# Editing a minibinder against a DUF5655 domain-containing protein

The binder covers a surface of helices, strands and loops on a DUF5655 domain-containing protein from the Parcubacteria group. Methionines, aromatic rings and other nonpolar side chains lie there among charged ones.

Target sequence: MKIIRQKITKSELEDLAKEIYVEMVKGVADIERGIIALGGEWHMDANEVLIKDGSAQENLWGFNIYLNKPKEERLEYNSLINIRPKQSNKSMEIESEELKNKILEIVSNLVE

Starting binder: SIKRQIREVERALESVISQIEKLQRSPDANSPETQAKIAALKAKKKKLWAILMKLLEQAKGYDDNFFFPN

The binder has 70 residues. Its first helix runs along target Y21, W42, M44 and L80, its second rests W49 on target I83 and M92, and a tail loop reaches target I81 and K86. All structures and binding effects here are predictions from modelled interfaces, not measurements. Each candidate is made from, and compared with, the best design so far, called the reference. Edits always name binder residues.

1. What is the predicted binding verdict on L52K? Result: unfavorable, with weaker binding expected. L52, on the second helix, only grazes target L80 and I83, yet with lysine the binder has no reliable placement. A charge may be poorly tolerated beside these nonpolar residues. The starting design remains the reference.

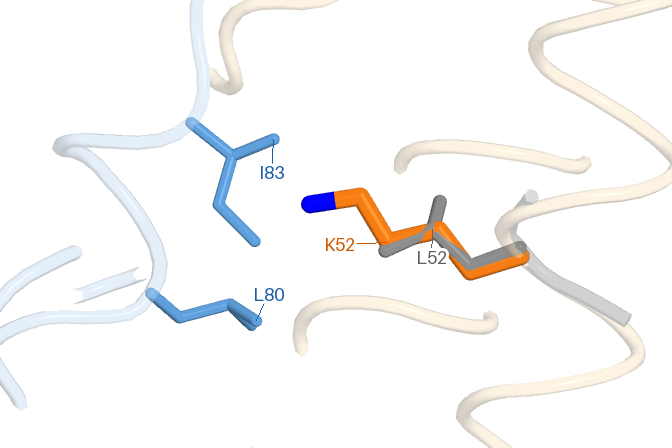
L52K near target L80 and I83, with the old side chain gray, the new one orange and target residues blue. Here and below, any dashes link polar atoms that lie close in one sampled model; some don't hold up in repeat predictions, and the text doesn't count them.

2. Is E14D+F67Y predicted to hurt or help binding? Result: it hurts. On the first helix, E14 lies against target W42, H43 and M44 and hydrogen-bonds to the H43 and M44 backbone. In the tail, F67 meets target M44, N47 and I81. The candidate's position is uncertain. Aspartate may be too short to reach that backbone, but the pair does not separate the edits.

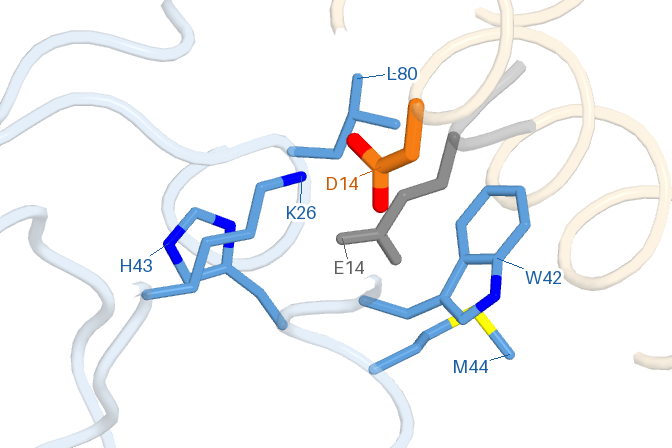
E14D with target K26, W42, H43, M44 and L80.

3. With L13A+S15M, does the modelled binder hold the target any differently? Result: yes, its predicted hold weakens. In the reference's first helix, L13 rests on target L80 and S15 brushes target W42. The candidate yields no dependable arrangement. Alanine plausibly leaves a gap beside target L80, though the methionine could also contribute.

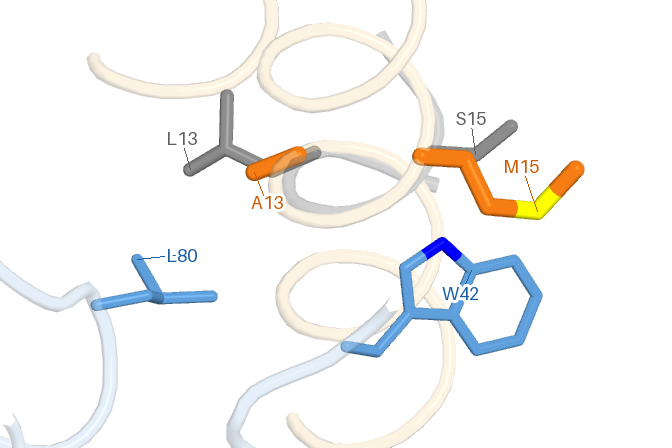
L13A+S15M laid onto the reference pose, with target W42 and L80.

4. Is predicted binding tighter or looser after P69S? Result: neither, really. The tail's P69 skims target Q57, and serine finds no lasting partner. Neighboring binder F68 picks up target M44 and I81 without a net benefit, so the edit is not kept.

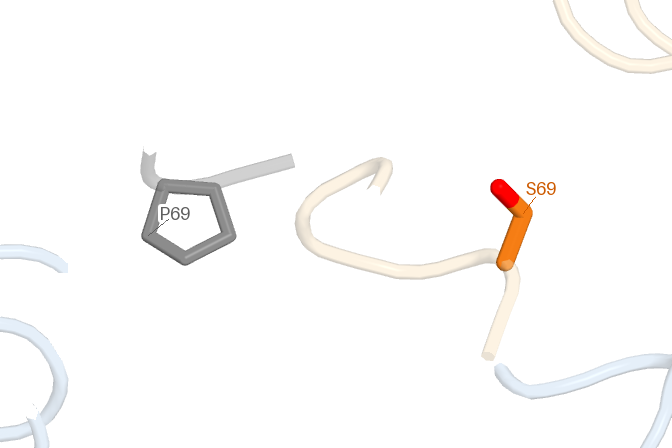
P69S, with the old binder laid onto the new pose.

5. What is the predicted effect of L13K on binding? Result: negative. Leucine offers target L80 a nonpolar partner, whereas the lysine candidate cannot be placed with confidence. This single edit suggests that a charged group suits the spot poorly. The reference is still the starting design.

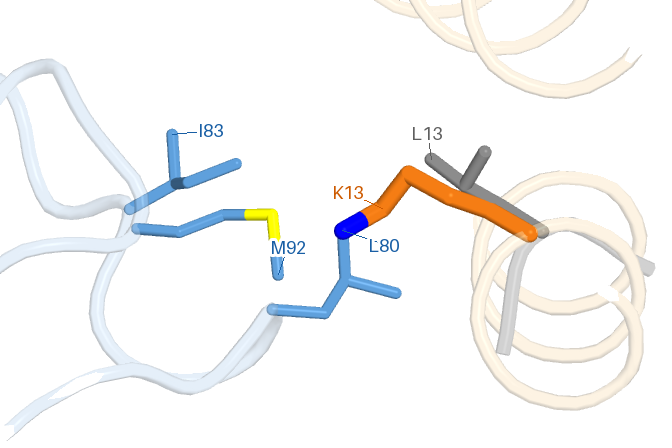
L13K laid onto the reference pose, with target L80, I83 and M92.

6. What is the computed verdict on R25L? Result: very favorable, with much stronger binding predicted. On the first helix, R25 leans on target M24 and hydrogen-bonds to target Y66. Leucine gives up that bond but sits against both Y21 and M24 of the target, and binder E21 also reaches M24. A compact nonpolar side chain seems to fit this ring and methionine better. The candidate becomes the reference.

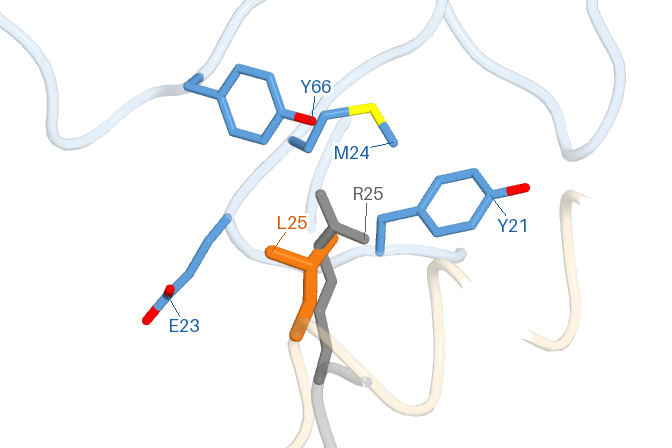
R25L with target Y21, E23, M24 and Y66.

7. Does E10V+S15W hurt or help predicted binding? Result: neither. Both edits lie on the first helix. Valine touches target M44 as glutamate does, and tryptophan, for all its bulk, makes only the same glancing contact with target W42 as serine. Binder F67 loses target N47. Neither edit is kept.

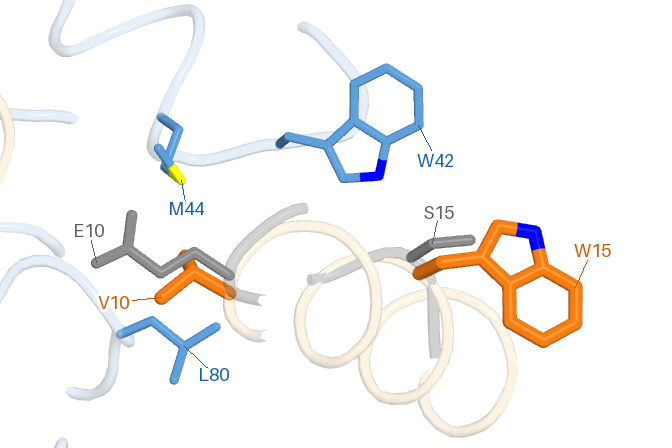
E10V+S15W with target W42, M44 and L80.

8. If we swap in F68T, does the predicted hold change? Result: not really. Neither phenylalanine nor threonine at this tail position stays in contact with the target, which probably explains the indifference. The reference keeps F68.

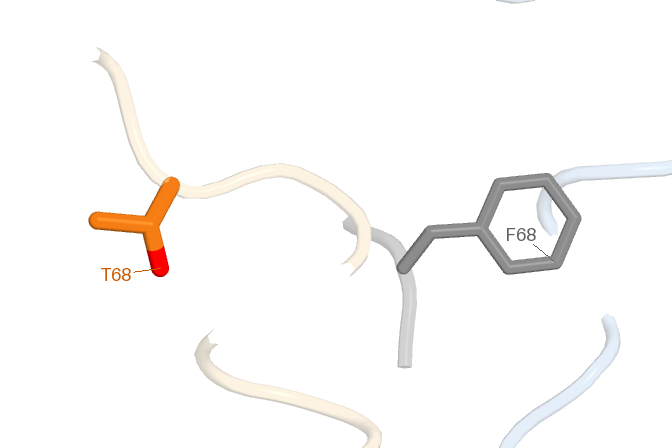
F68T, with the old binder laid onto the new pose.

9. Should we expect tighter or looser binding after F67Y? Result: about the same. F67 nestles against target M44, N47, Q57 and I81, and tyrosine retains all but Q57. The shared aromatic ring appears to do the work, while the added hydroxyl makes no hydrogen bond to the target here. The reference stands.

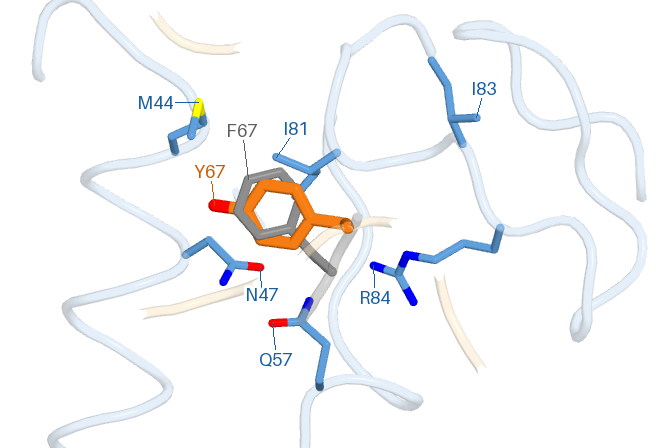
F67Y with target M44, N47, Q57, I81, I83 and R84.

10. What is the modelled effect of E10L on binding? Result: positive. Glutamate contacts target M44, while leucine spans target M44 and L80, a plausible match of nonpolar surfaces. In the tail, D64 gains contact with target R84 and hydrogen bonds to the backbone of target K86 and Q87, so the benefit may not be purely local. Binder E21 loses target M24, and binder F67 loses target N47. E10L joins R25L in the reference.

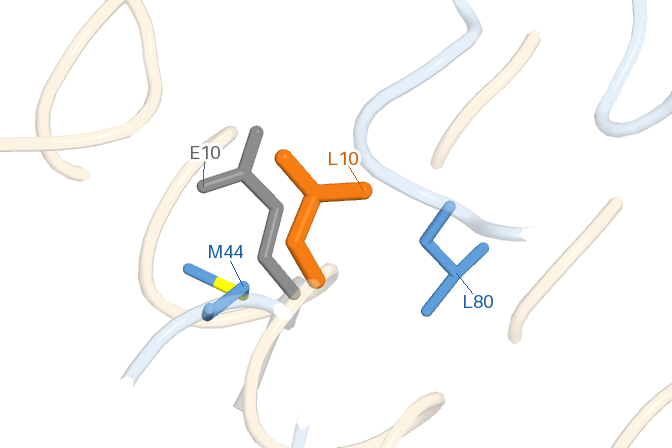
E10L with target M44 and L80.

11. What is the predicted verdict on R11V+F67Y? Result: favorable, with stronger binding expected. On the first helix, R11 touches target M44 and forms salt bridges with target D45 and E48; valine trades these for target W42. Y67 keeps target Q57 and I81, exchanges M44 for L80, and hydrogen-bonds to the backbone of target L80 and I83. Binder F68 gains target K52. F67Y alone is neutral on an earlier reference, so the tyrosine may depend on its surroundings, or valine may supply the gain. Both edits are carried forward.

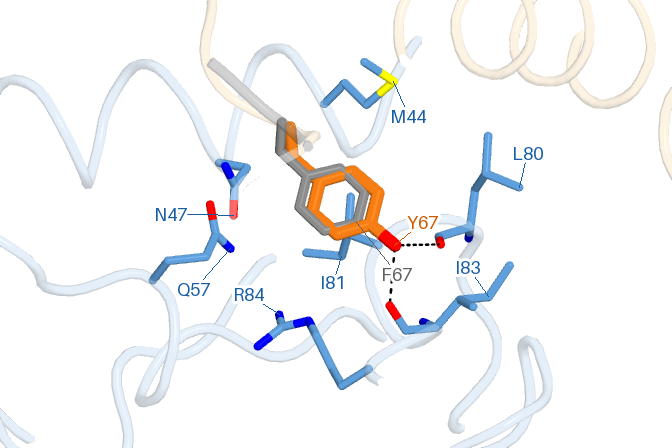
F67Y with target M44, N47, Q57, L80, I81, I83 and R84.

12. Is S18Q expected to hurt or help binding? Result: it hurts a great deal. On the first helix, S18 tucks against target E41 and hydrogen-bonds to it and to target Y21. Glutamine still bonds to E41 and touches target Y21 and W42, but the bond to Y21 disappears. Binder E21 and K22 also lose their packing against target Y21 and E41, respectively. The longer side chain probably crowds a close fit, and serine stays.

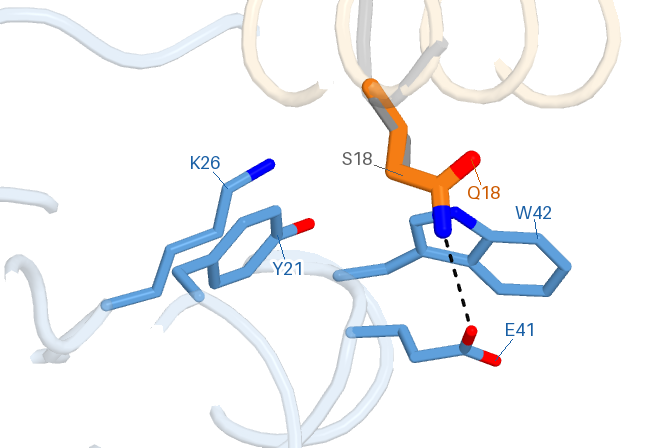
S18Q with target Y21, K26, E41 and W42.

13. Is computed binding tighter or looser after L10S? Result: neither, really. Serine keeps target M44 but not L80. Binder Y67 loses target Q57 and its bond to the L80 backbone, and binder F68 loses target K52. The contacts do not explain why this costs so little, and the outcome cautions against treating leucine as essential. The reference retains L10.

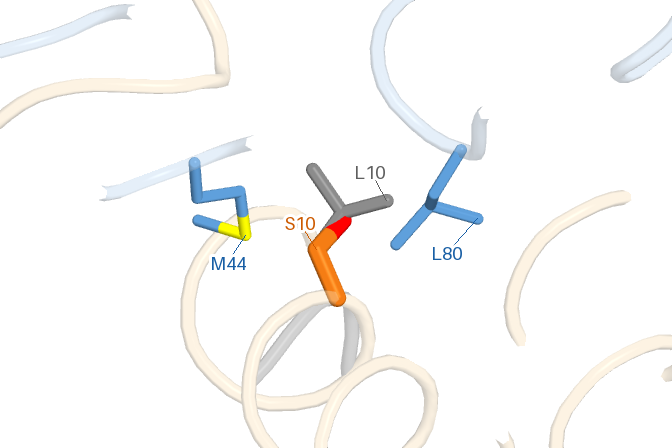
L10S with target M44 and L80.

14. How does K22I affect predicted binding? Result: neutral. On the first helix, K22 lies against target Y21 and E41 and forms a salt bridge with E41. Isoleucine instead meets target I20 and Y21, while binder F68 loses target K52. New nonpolar contact may offset the missing charge pair. The edit is not kept.

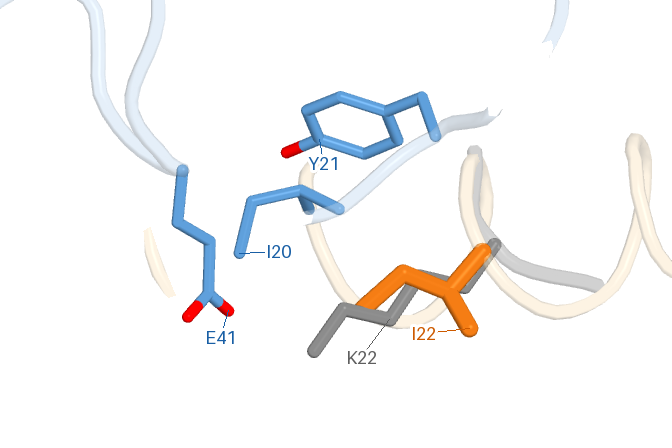
K22I with target I20, Y21 and E41.

15. What is the modelled verdict on E14V? Result: unfavorable, with weaker binding predicted. Valine preserves contact with target W42 and M44, but misses target L80 and cannot make glutamate's hydrogen bond to the M44 backbone. Binder L10, V11 and Y67 lose target M44, W42 and Q57, respectively, although binder F68 gains target N47. Both reach and a polar tip seem to matter, so E14 stays.

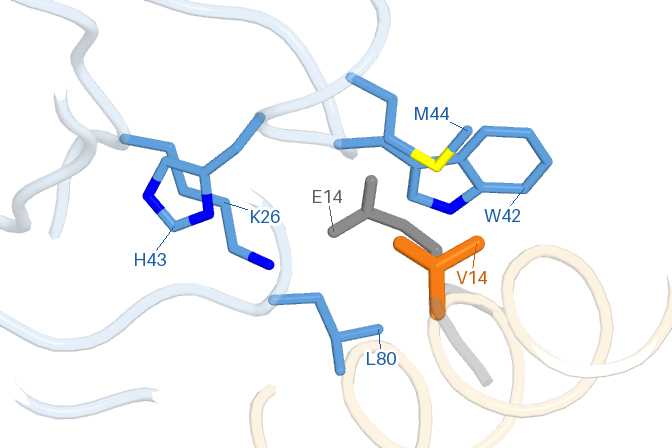
E14V with target K26, W42, H43, M44 and L80.

16. Does L13D+Y67M hurt or help computed binding? Result: it hurts. Aspartate still touches target L80, but sets a charge against it. Methionine touches target I83, giving up tyrosine's backbone hydrogen bonds and its packing with target Q57, L80 and I81. Other contacts shift both ways: binder R7 gains target M44, for example, while binder W49 loses target M92. Either edit could be responsible, and neither is kept.

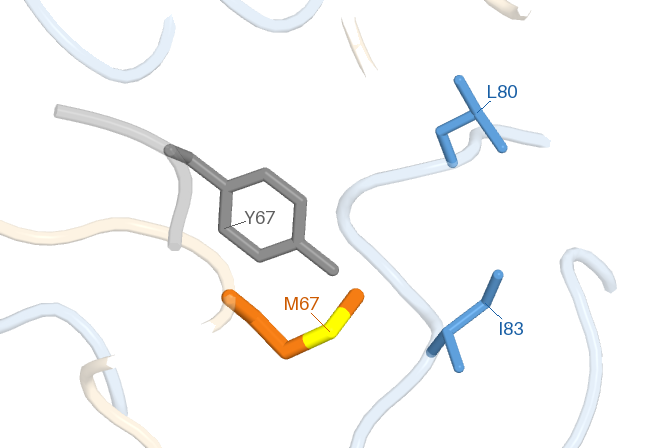
Y67M with target L80 and I83, the old binder laid onto the new pose.

The best design is candidate 11, carrying E10L+R11V+R25L+F67Y. Its interface is modelled with confidence, and it is predicted to bind far better than the start.

Final binder: SIKRQIREVLVALESVISQIEKLQLSPDANSPETQAKIAALKAKKKKLWAILMKLLEQAKGYDDNFYFPN

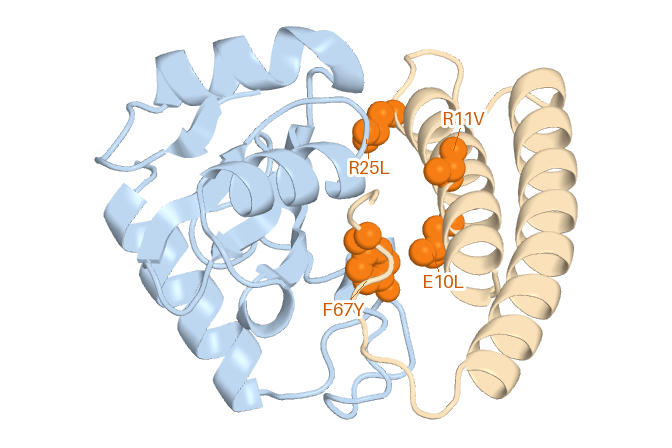
The whole final complex, with the target pale blue, the binder pale orange and side chains that differ from the start as orange spheres.

Against this target, the predictions favor a first helix that combines nonpolar packing with well-placed hydrogen bonds. Leucine at binder position 25, against target Y21 and M24, gives the clearest gain. Position 13 favors leucine beside target L80, position 14 a glutamate that reaches the target M44 backbone, and position 18 a small serine that bonds to target Y21 and E41. Leucine improves on glutamate at position 10, though serine later does about as well, and position 22 accepts lysine or isoleucine.

Beyond that helix, the best model rests binder W49 on target I83 and M92 and bonds binder D64 to the backbone of target K86 and Q87, though neither binder position is varied. An aromatic ring suits binder position 67, with tyrosine favored in combination with V11. The predictions argue against lysine at binder positions 13 and 52, valine at 14 and, above all, glutamine at 18. Alanine or aspartate at 13, aspartate at 14 and methionine at 67 are also suspect, but appear only in paired edits.